How does a small protein grip a helical surface where greasy side chains lie next to charged and polar ones? Covering the former sheds water favorably, while covering the latter costs energy unless they find new partners. This is the problem posed by a site on Fumarase D from Salmonella, approached here with a 90-residue minibinder. All structures are computed, so every effect on binding is a prediction rather than a measurement.

Target sequence: MINKKKVGTKVAYGLLAIQELCQCQSLTEKAFVLEVALHGISEALAGGVGFEETEQLLTNVQRHLKNNRAQIENAVIEMMKPAQSRH

Starting binder: DENDFDGDDDGFTFRDFLKIWILSSKLEEKIKKEVEKAKGDREKEKKVLEKIIAALEKLIEKADPDDEVKRVALKVALRFAKRLYKQKFA

Computed backbone of the complex, before any changes:
């Protein structure tokens, strides 16, 4: 049985690693890499486990975004504020 | 909905990834801007990047070990700075 908590962490580190492998130098380039990954993952799921199940998963993702929009936007605002780091 | 992917409390969510992603990207932009200020003076450019790497190493050392978002974002930014250093000065 897969450990769902460890999967999420490992996937997140994997996404960071992929962006480093692509040598992304901007948020725009990082976003493009994630867009490509989204397309690839969706195609793999549709072909591998079925179109109807994949469409349902994508619908659930859309609902999750809608239900969590404020939290997601707030996280971005917090991270975009001027950093107190010592550059 | 009862079938929602509502991993709001599994200890790690893609919200943590979002925070890491935004913070590391902002740090990397700042690194590039500081290095760009020294463009045209290779010795100054090298010293600026060395200071940035040292500062990031110190920030990682001081970071709360339980603040995974900050720790990981700093480590990503450090790897970016080291990669930039190798590309320019190795």
């Amino acid at each position: 049985m897969i450990n769902k908590k460890k999967v999420g962490t490992k996937v997140a580190y994997g996404l960071l690693a992929i962006q480093e492998l692509c040598q992304c130098q901007s948020l725009t380039e990082k976003a493009f890499v994630l867009e490509v990954a989204l397309h690839g993952i969706s195609e793999a799921l549709a072909g591998g486990v079925g179109f109807e199940e994949t469409e349902q998963l994508l619908t659930n993702v859309q609902r999750h975004l809608k239900n969590n929009r404020a939290q997601i936007e707030n996280a971005v605002i917090e991270m975009m504020k001027p950093a107190q780091s010592r550059h | 909905d009862e079938n929602d992917f509502d991993g709001d409390d599994d200890g790690f969510t893609f919200r943590d990834f979002l925070k890491i992603w935004i913070l590391s990207s902002k740090l990397e932009e700042k690194i590039k801007k500081e290095v760009e200020k020294a463009k045209g003076d290779r010795e100054k450019e090298k010293k600026v990047l060395e200071k940035i790497i040292a500062a990031l190493e110190k920030l990682i050392e001081k970071a709360d070990p339980d603040d995974e978002v900050k720790r990981v974002a700093l480590k990503v930014a450090l790897r970016f700075a080291k990669r930039l250093y190798k590309q320019k000065f190795a």

Each mutant is made from the template, the best design so far, and compared with it. Substitutions are always in the binder.

Problem. Is Phe14→Leu/Phe17→Ile bad news for binding?

Solution. Yes, predicted binding suffers badly, and the starting design remains the template. Both rings project from helix 1, Phe14 onto target Val11 and Ala12, and Phe17 onto target Ala12, Leu15, Leu16 and Leu34. The mutant cannot be placed reliably. Its smaller side chains are still hydrophobic, which suggests that size or shape matters at one or both positions.

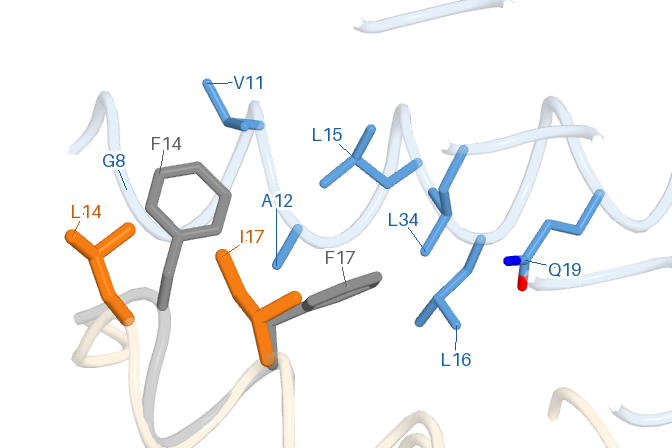
Phe14→Leu/Phe17→Ile near target Val11, Ala12, Leu15 and Leu16, with old side chains gray, new ones orange and target residues blue. Only one of the repeated predictions is pictured each time, with dashes for its possible hydrogen bonds; a bond that most other predictions lack is treated as absent in the text.

Problem. Does Asn3→Thr/Phe5→Val improve the fit to the target?

Solution. No, predicted binding is about the same, and the template stays. These loop residues only graze target Asn60 and His64, and their replacements make no lasting contact, so little seems to be at stake.

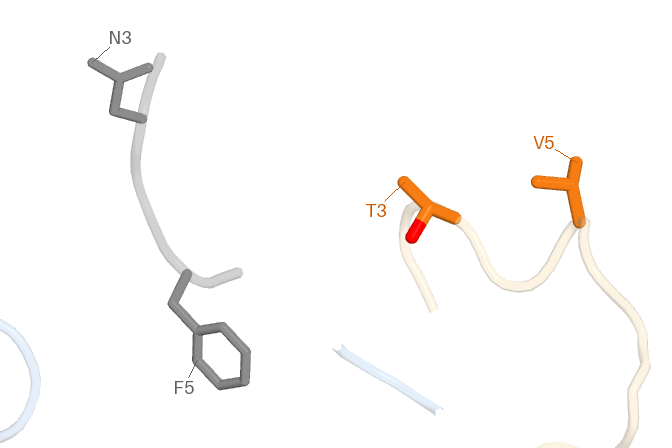
Asn3→Thr/Phe5→Val, with the old binder laid onto the new pose and no target residue close enough to draw.

Problem. After Arg15→Ile/Ile22→Leu, does binding go down?

Solution. No, it is predicted to go up, and this mutant becomes the template. In helix 1, Ile15 gives up arginine's hydrogen bond to target Gln71 but rests against both Gln71 and Ile72. Position 22 shifts from target Leu27, Met79 and Met80 to Val76 and Met79. A better hydrophobic fit may outweigh the contacts that binder Phe17 and Leu18 lose, though neither substitution can be credited alone.

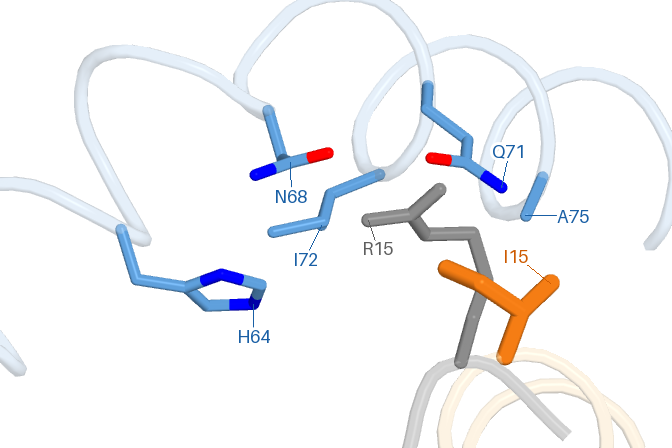
Arg15→Ile near target Asn68, Gln71, Ile72 and Ala75.

Problem. Suppose Lys19→Gln/Leu23→Tyr were present. Would this be a poorer binder?

Solution. Yes, a poorer one by prediction, so the pair is dropped. In helix 1, Gln19 still lies against target Ala75 and Met79 but lacks lysine's salt bridge to target Glu78. Tyr23 settles onto target Met79, which leucine only brushes. The lost charge pair may cost more than the added packing returns.

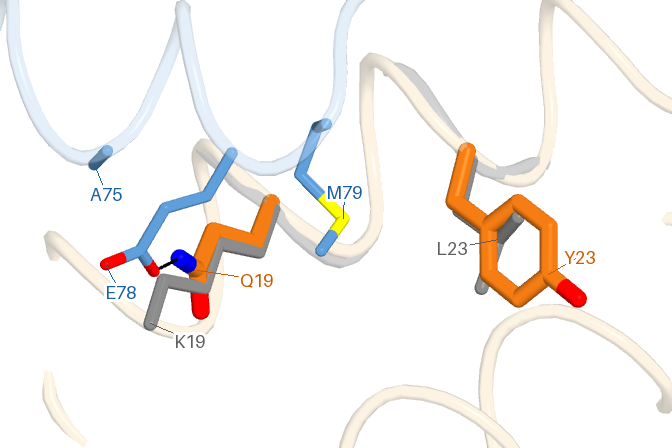
Lys19→Gln/Leu23→Tyr beside target Ala75, Glu78 and Met79.

Problem. Does Glu2→Asp/Glu29→Asp spell trouble for binding?

Solution. No, the prediction is neutral, and the template is unchanged. Loop position 2 has no stable partner either way, and position 29 in helix 1 loses only a faint touch on target Gln25 and Ser26. Both side chains shorten but keep their charge.

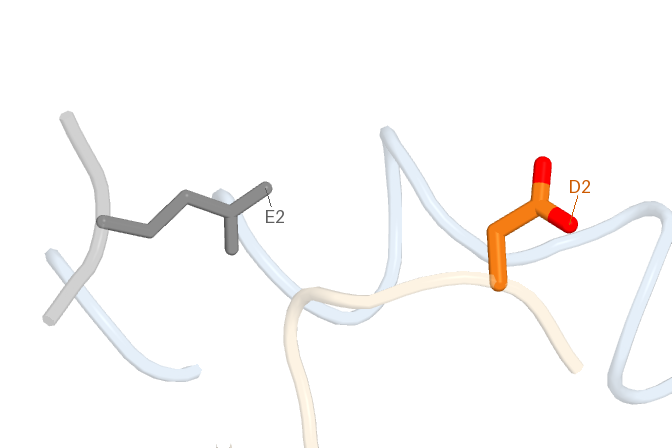
Glu2→Asp, with the old binder overlaid on the new pose and no target residue within drawing range.

Problem. Does Phe14→His/Phe80→Leu improve complementarity at the interface?

Solution. No, modelled binding worsens greatly, and the mutant is set aside. Phe14 covers target Gly8, Val11 and Ala12, while Phe80 in helix 3 leans on target Gln25. No dependable complex emerges after the change. Histidine's smaller, polar ring plausibly suits that nonpolar patch poorly, but Leu80 may share the blame.

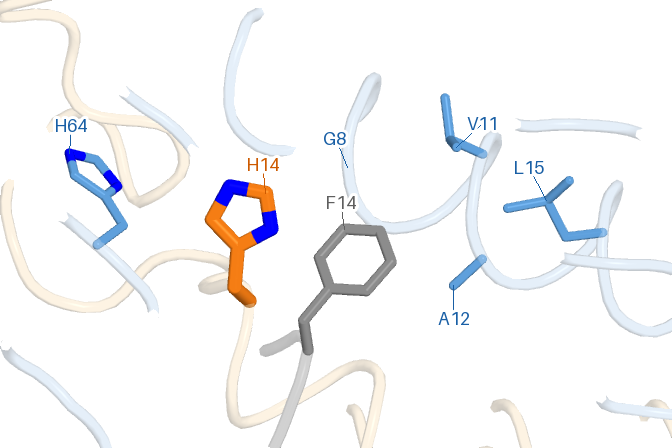
Phe14→His near target Gly8, Val11, Ala12 and Leu15.

Problem. Does binding fall after Ser24→Ile/Lys26→Gln?

Solution. Yes, it falls steeply in the prediction, so the template stands. In helix 1, Ser24 sits just within reach of target Lys30, and Lys26 donates a hydrogen bond to the backbone of target Met79. The mutant's placement is uncertain, so crowding by isoleucine and weakening of that bond are only possible explanations.

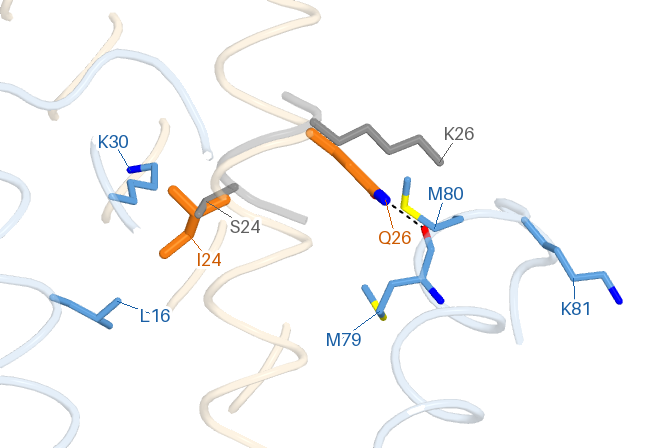
Ser24→Ile/Lys26→Gln with target Leu16, Lys30, Met79 and Lys81.

Problem. If the binder carried Phe5→Leu/Phe12→Asn, would it bind less well?

Solution. Yes, it is expected to, and neither substitution is kept. Loop position 5 stays unengaged. Phe12, also in the loop, lies on target Thr9, Ala12 and Tyr13, whereas polar Asn12 merely skims target Gln71. Losing that hydrophobic cover is the likely cost, although other contacts shift too.

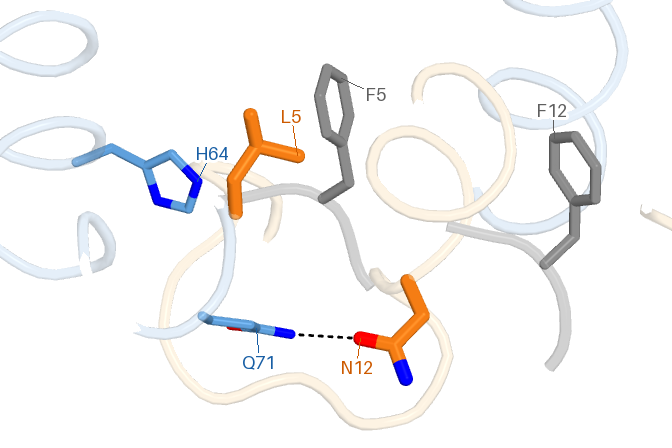
Phe5→Leu/Phe12→Asn near target His64 and Gln71, with the old binder laid onto the new pose.

Problem. Is Ile20→Leu/Glu28→Tyr bad for binding?

Solution. Yes, predicted binding suffers severely, and the template stays. On helix 1, Ile20 meets target Leu16 and Glu28 forms a salt bridge with target Lys30. The mutant finds no convincing pose. Tyrosine cannot supply the negative charge, and leucine's different branching may also disturb the fit.

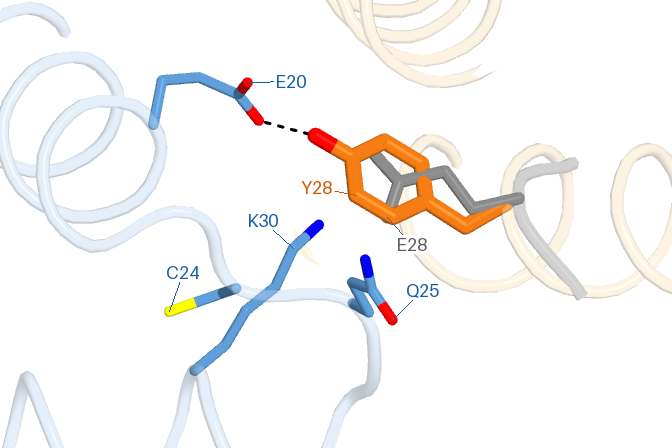
Glu28→Tyr near target Glu20, Cys24, Gln25 and Lys30.

Problem. Does Phe14→Thr/Glu28→Trp make the surfaces match better?

Solution. No, computed binding is far worse, and the pair is discarded. Threonine removes the ring over target Gly8, Val11 and Ala12, while tryptophan removes the charge that pairs with target Lys30. Either loss could explain why no clear binding mode remains.

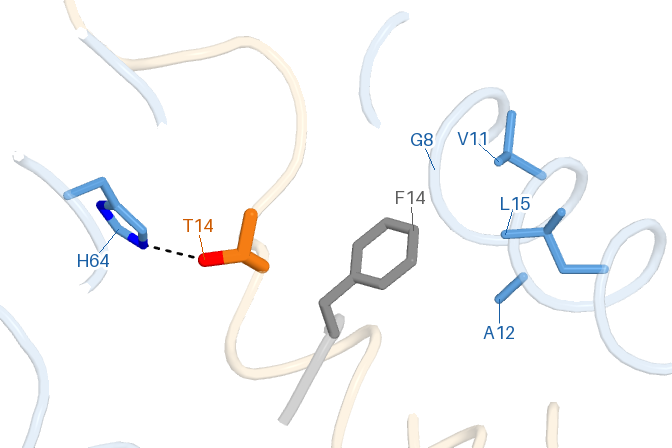
Phe14→Thr beside target Gly8, Val11, Ala12 and Leu15.

Problem. After Phe17→Arg/Leu18→Val, does binding weaken?

Solution. Yes, it is predicted to weaken sharply, so the template holds. In helix 1, Phe17 rests on target Ala12, Leu15 and Leu16, and Leu18 on target Ile72. The mutant's position is unresolved. Burying a charge among leucines is probably costly, and the shorter valine may fall short of its partner.

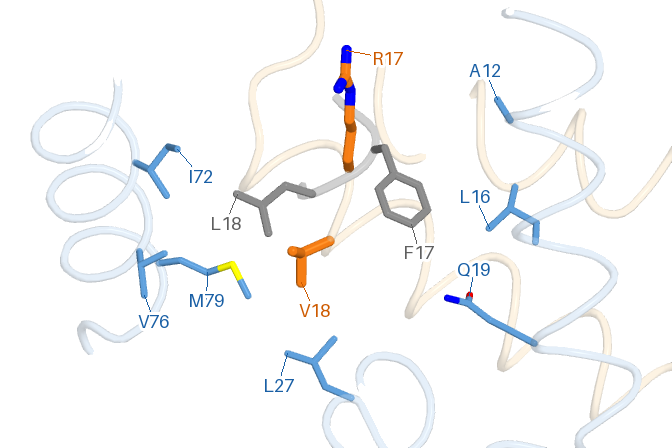
Phe17→Arg/Leu18→Val with target Ala12, Leu16, Ile72 and Val76.

Problem. Suppose Phe12→Leu/Trp21→Met were present. Would the binder become a poorer one?

Solution. No, a far better one by prediction, and it becomes the template. Leu12 still covers target Ala12 and Tyr13, and its backbone now hydrogen-bonds to target Thr9. In helix 1, Met21 keeps target Leu27, Lys30 and Leu34 but loses tryptophan's contact with Ala31 and hydrogen bond to Gln19. Binder Phe17, Leu22 and Ser24 newly engage target Leu34, Leu27 and Lys30, respectively, while binder Leu18 leaves target Ile72. Flexible methionine may let the helix seat more snugly, but the two substitutions' effects cannot be separated.

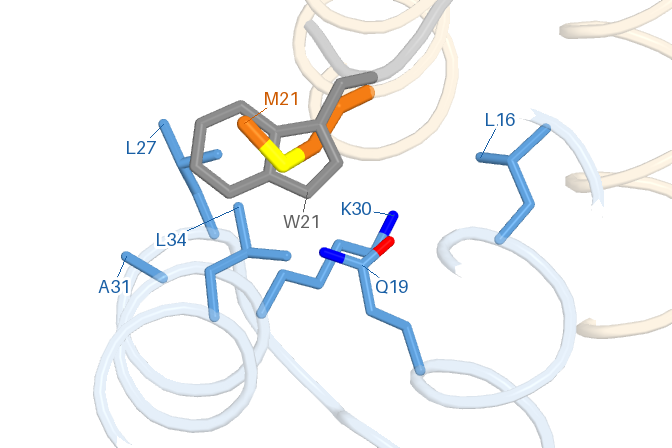
Trp21→Met among target Gln19, Leu27, Lys30, Ala31 and Leu34.

Problem. Is Phe14→Val/Leu23→Glu bad news for binding?

Solution. Yes, modelled binding suffers greatly, and the mutant is dropped. Val14 loses the ring's hold on target Gly8, Val11 and Ala12, and binder Ile15 slips off target Ile72. Glu23, like leucine, only brushes target Met79. The contacts point to the missing ring, though the added charge could contribute.

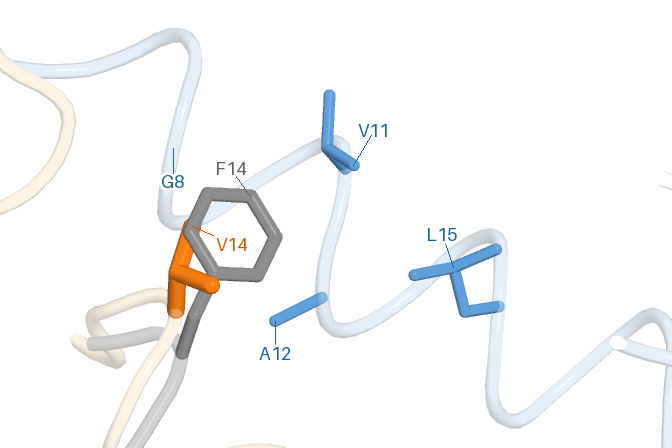
Phe14→Val opposite target Gly8, Val11, Ala12 and Leu15.

Problem. Does Gly7→Glu/Gly11→Glu improve complementarity?

Solution. No, predicted binding is essentially unchanged, and the template stays. In the loop, Glu7 loses a faint touch on target Lys6, and Glu11 only grazes target Lys5 and Thr9. Binder Glu68 also loses its hydrogen bond to target Tyr13, apparently at little cost.

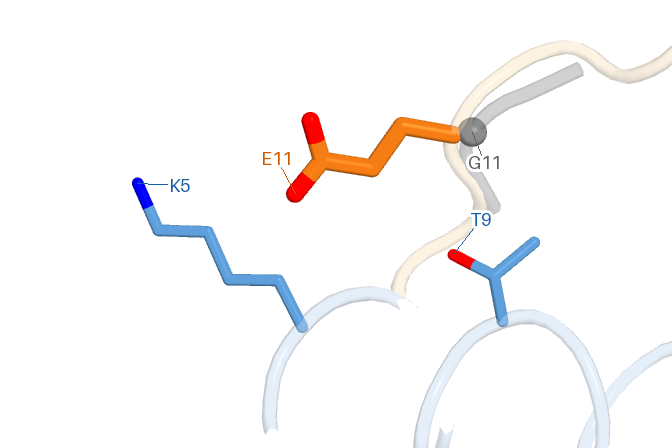
Gly11→Glu near target Lys5 and Thr9.

Problem. Does binding go down after Lys19→Trp/Leu27→Lys?

Solution. Yes, far down in the prediction, so neither is carried forward. In helix 1, Lys19 lies along target Ala75 and Met79, and binder Leu27 scarcely reaches target Arg86. The mutant yields no trustworthy complex. As with glutamine, position 19 loses its positive charge, and tryptophan may also crowd the site, but Lys27 cannot be cleared of blame.

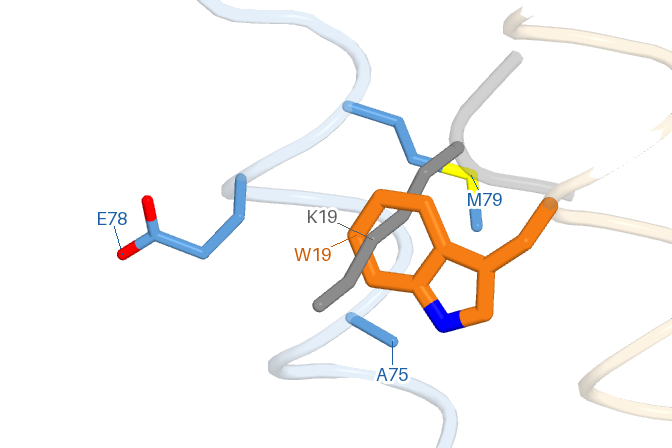
Lys19→Trp beside target Ala75, Glu78 and Met79.

Problem. With Asp6→Gly/Phe89→Ala, would this be a poorer binder?

Solution. No, it is predicted to be about as good, and the template stands. Loop position 6 trades a glancing contact with target Lys6 for similarly light ones with Lys4, Lys5, Gly8 and Thr9. Position 89 in helix 3 has no lasting target partner either way.

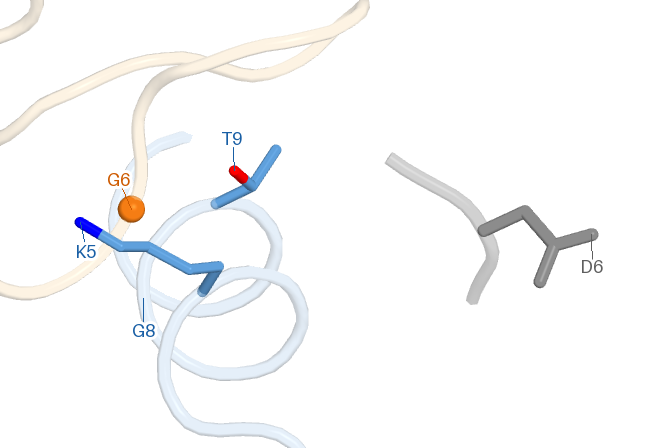
Asp6→Gly near target Lys5, Gly8 and Thr9, with the old binder overlaid on the new pose.

Problem. Does Gly11→Glu/Lys86→Arg spell trouble for binding?

Solution. No, the computed effect is neutral, and the template is retained. Here Glu11 lies against target Lys5 and forms a salt bridge with it, while position 86 in helix 3 stays unengaged. A charge pair on a loop may only just repay the water and flexibility it gives up.

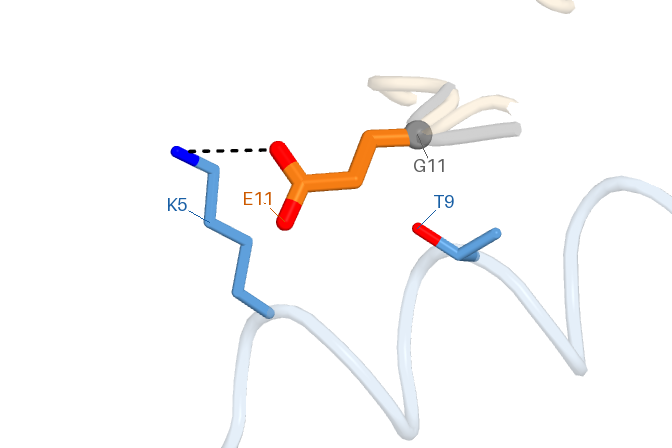
Gly11→Glu beside target Lys5 and Thr9.

The best design overall carries Phe12→Leu/Arg15→Ile/Trp21→Met/Ile22→Leu. It is predicted to bind far better than the starting binder, and its interface is modelled with confidence.

Final binder: DENDFDGDDDGLTFIDFLKIMLLSSKLEEKIKKEVEKAKGDREKEKKVLEKIIAALEKLIEKADPDDEVKRVALKVALRFAKRLYKQKFA

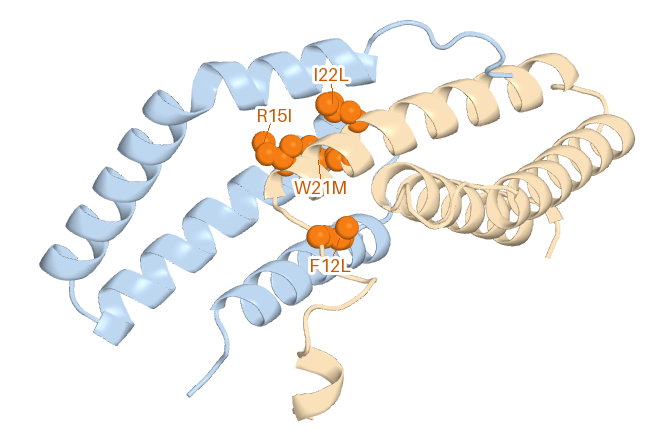
The final complex, with the target pale blue, the binder pale orange and side chains that differ from the start as orange spheres.

The predictions favor a hydrophobic face on binder helix 1. Phe14 covers target Gly8, Val11 and Ala12, and Phe17 covers target Ala12, Leu15, Leu16 and Leu34. Every mutant lacking either ring fares far worse, although each carries a second substitution. Around these rings, nonaromatic hydrophobic side chains do well: Leu12 in the loop on target Ala12 and Tyr13, Ile15 on target Gln71 and Ile72, Met21 on target Leu27 and Leu34, and Leu22 on target Leu27, Val76, Met79 and Met80.

At the polar edge, the predictions favor keeping binder Ser24, Ser25 and Glu28 around target Lys30, a lysine at 19 along target Ala75 and Met79, and another at 26 reaching the target backbone. Helix 3 adds a salt bridge from Arg79 to target Glu20, which no mutant tests. The models argue against shrinking the two rings, putting polar or charged groups at 12, 14 or 17, and trading the charges at 19 or 28 for bulky aromatics. Substitutions near the chain ends and extra acidic residues in the loop offer little predicted gain.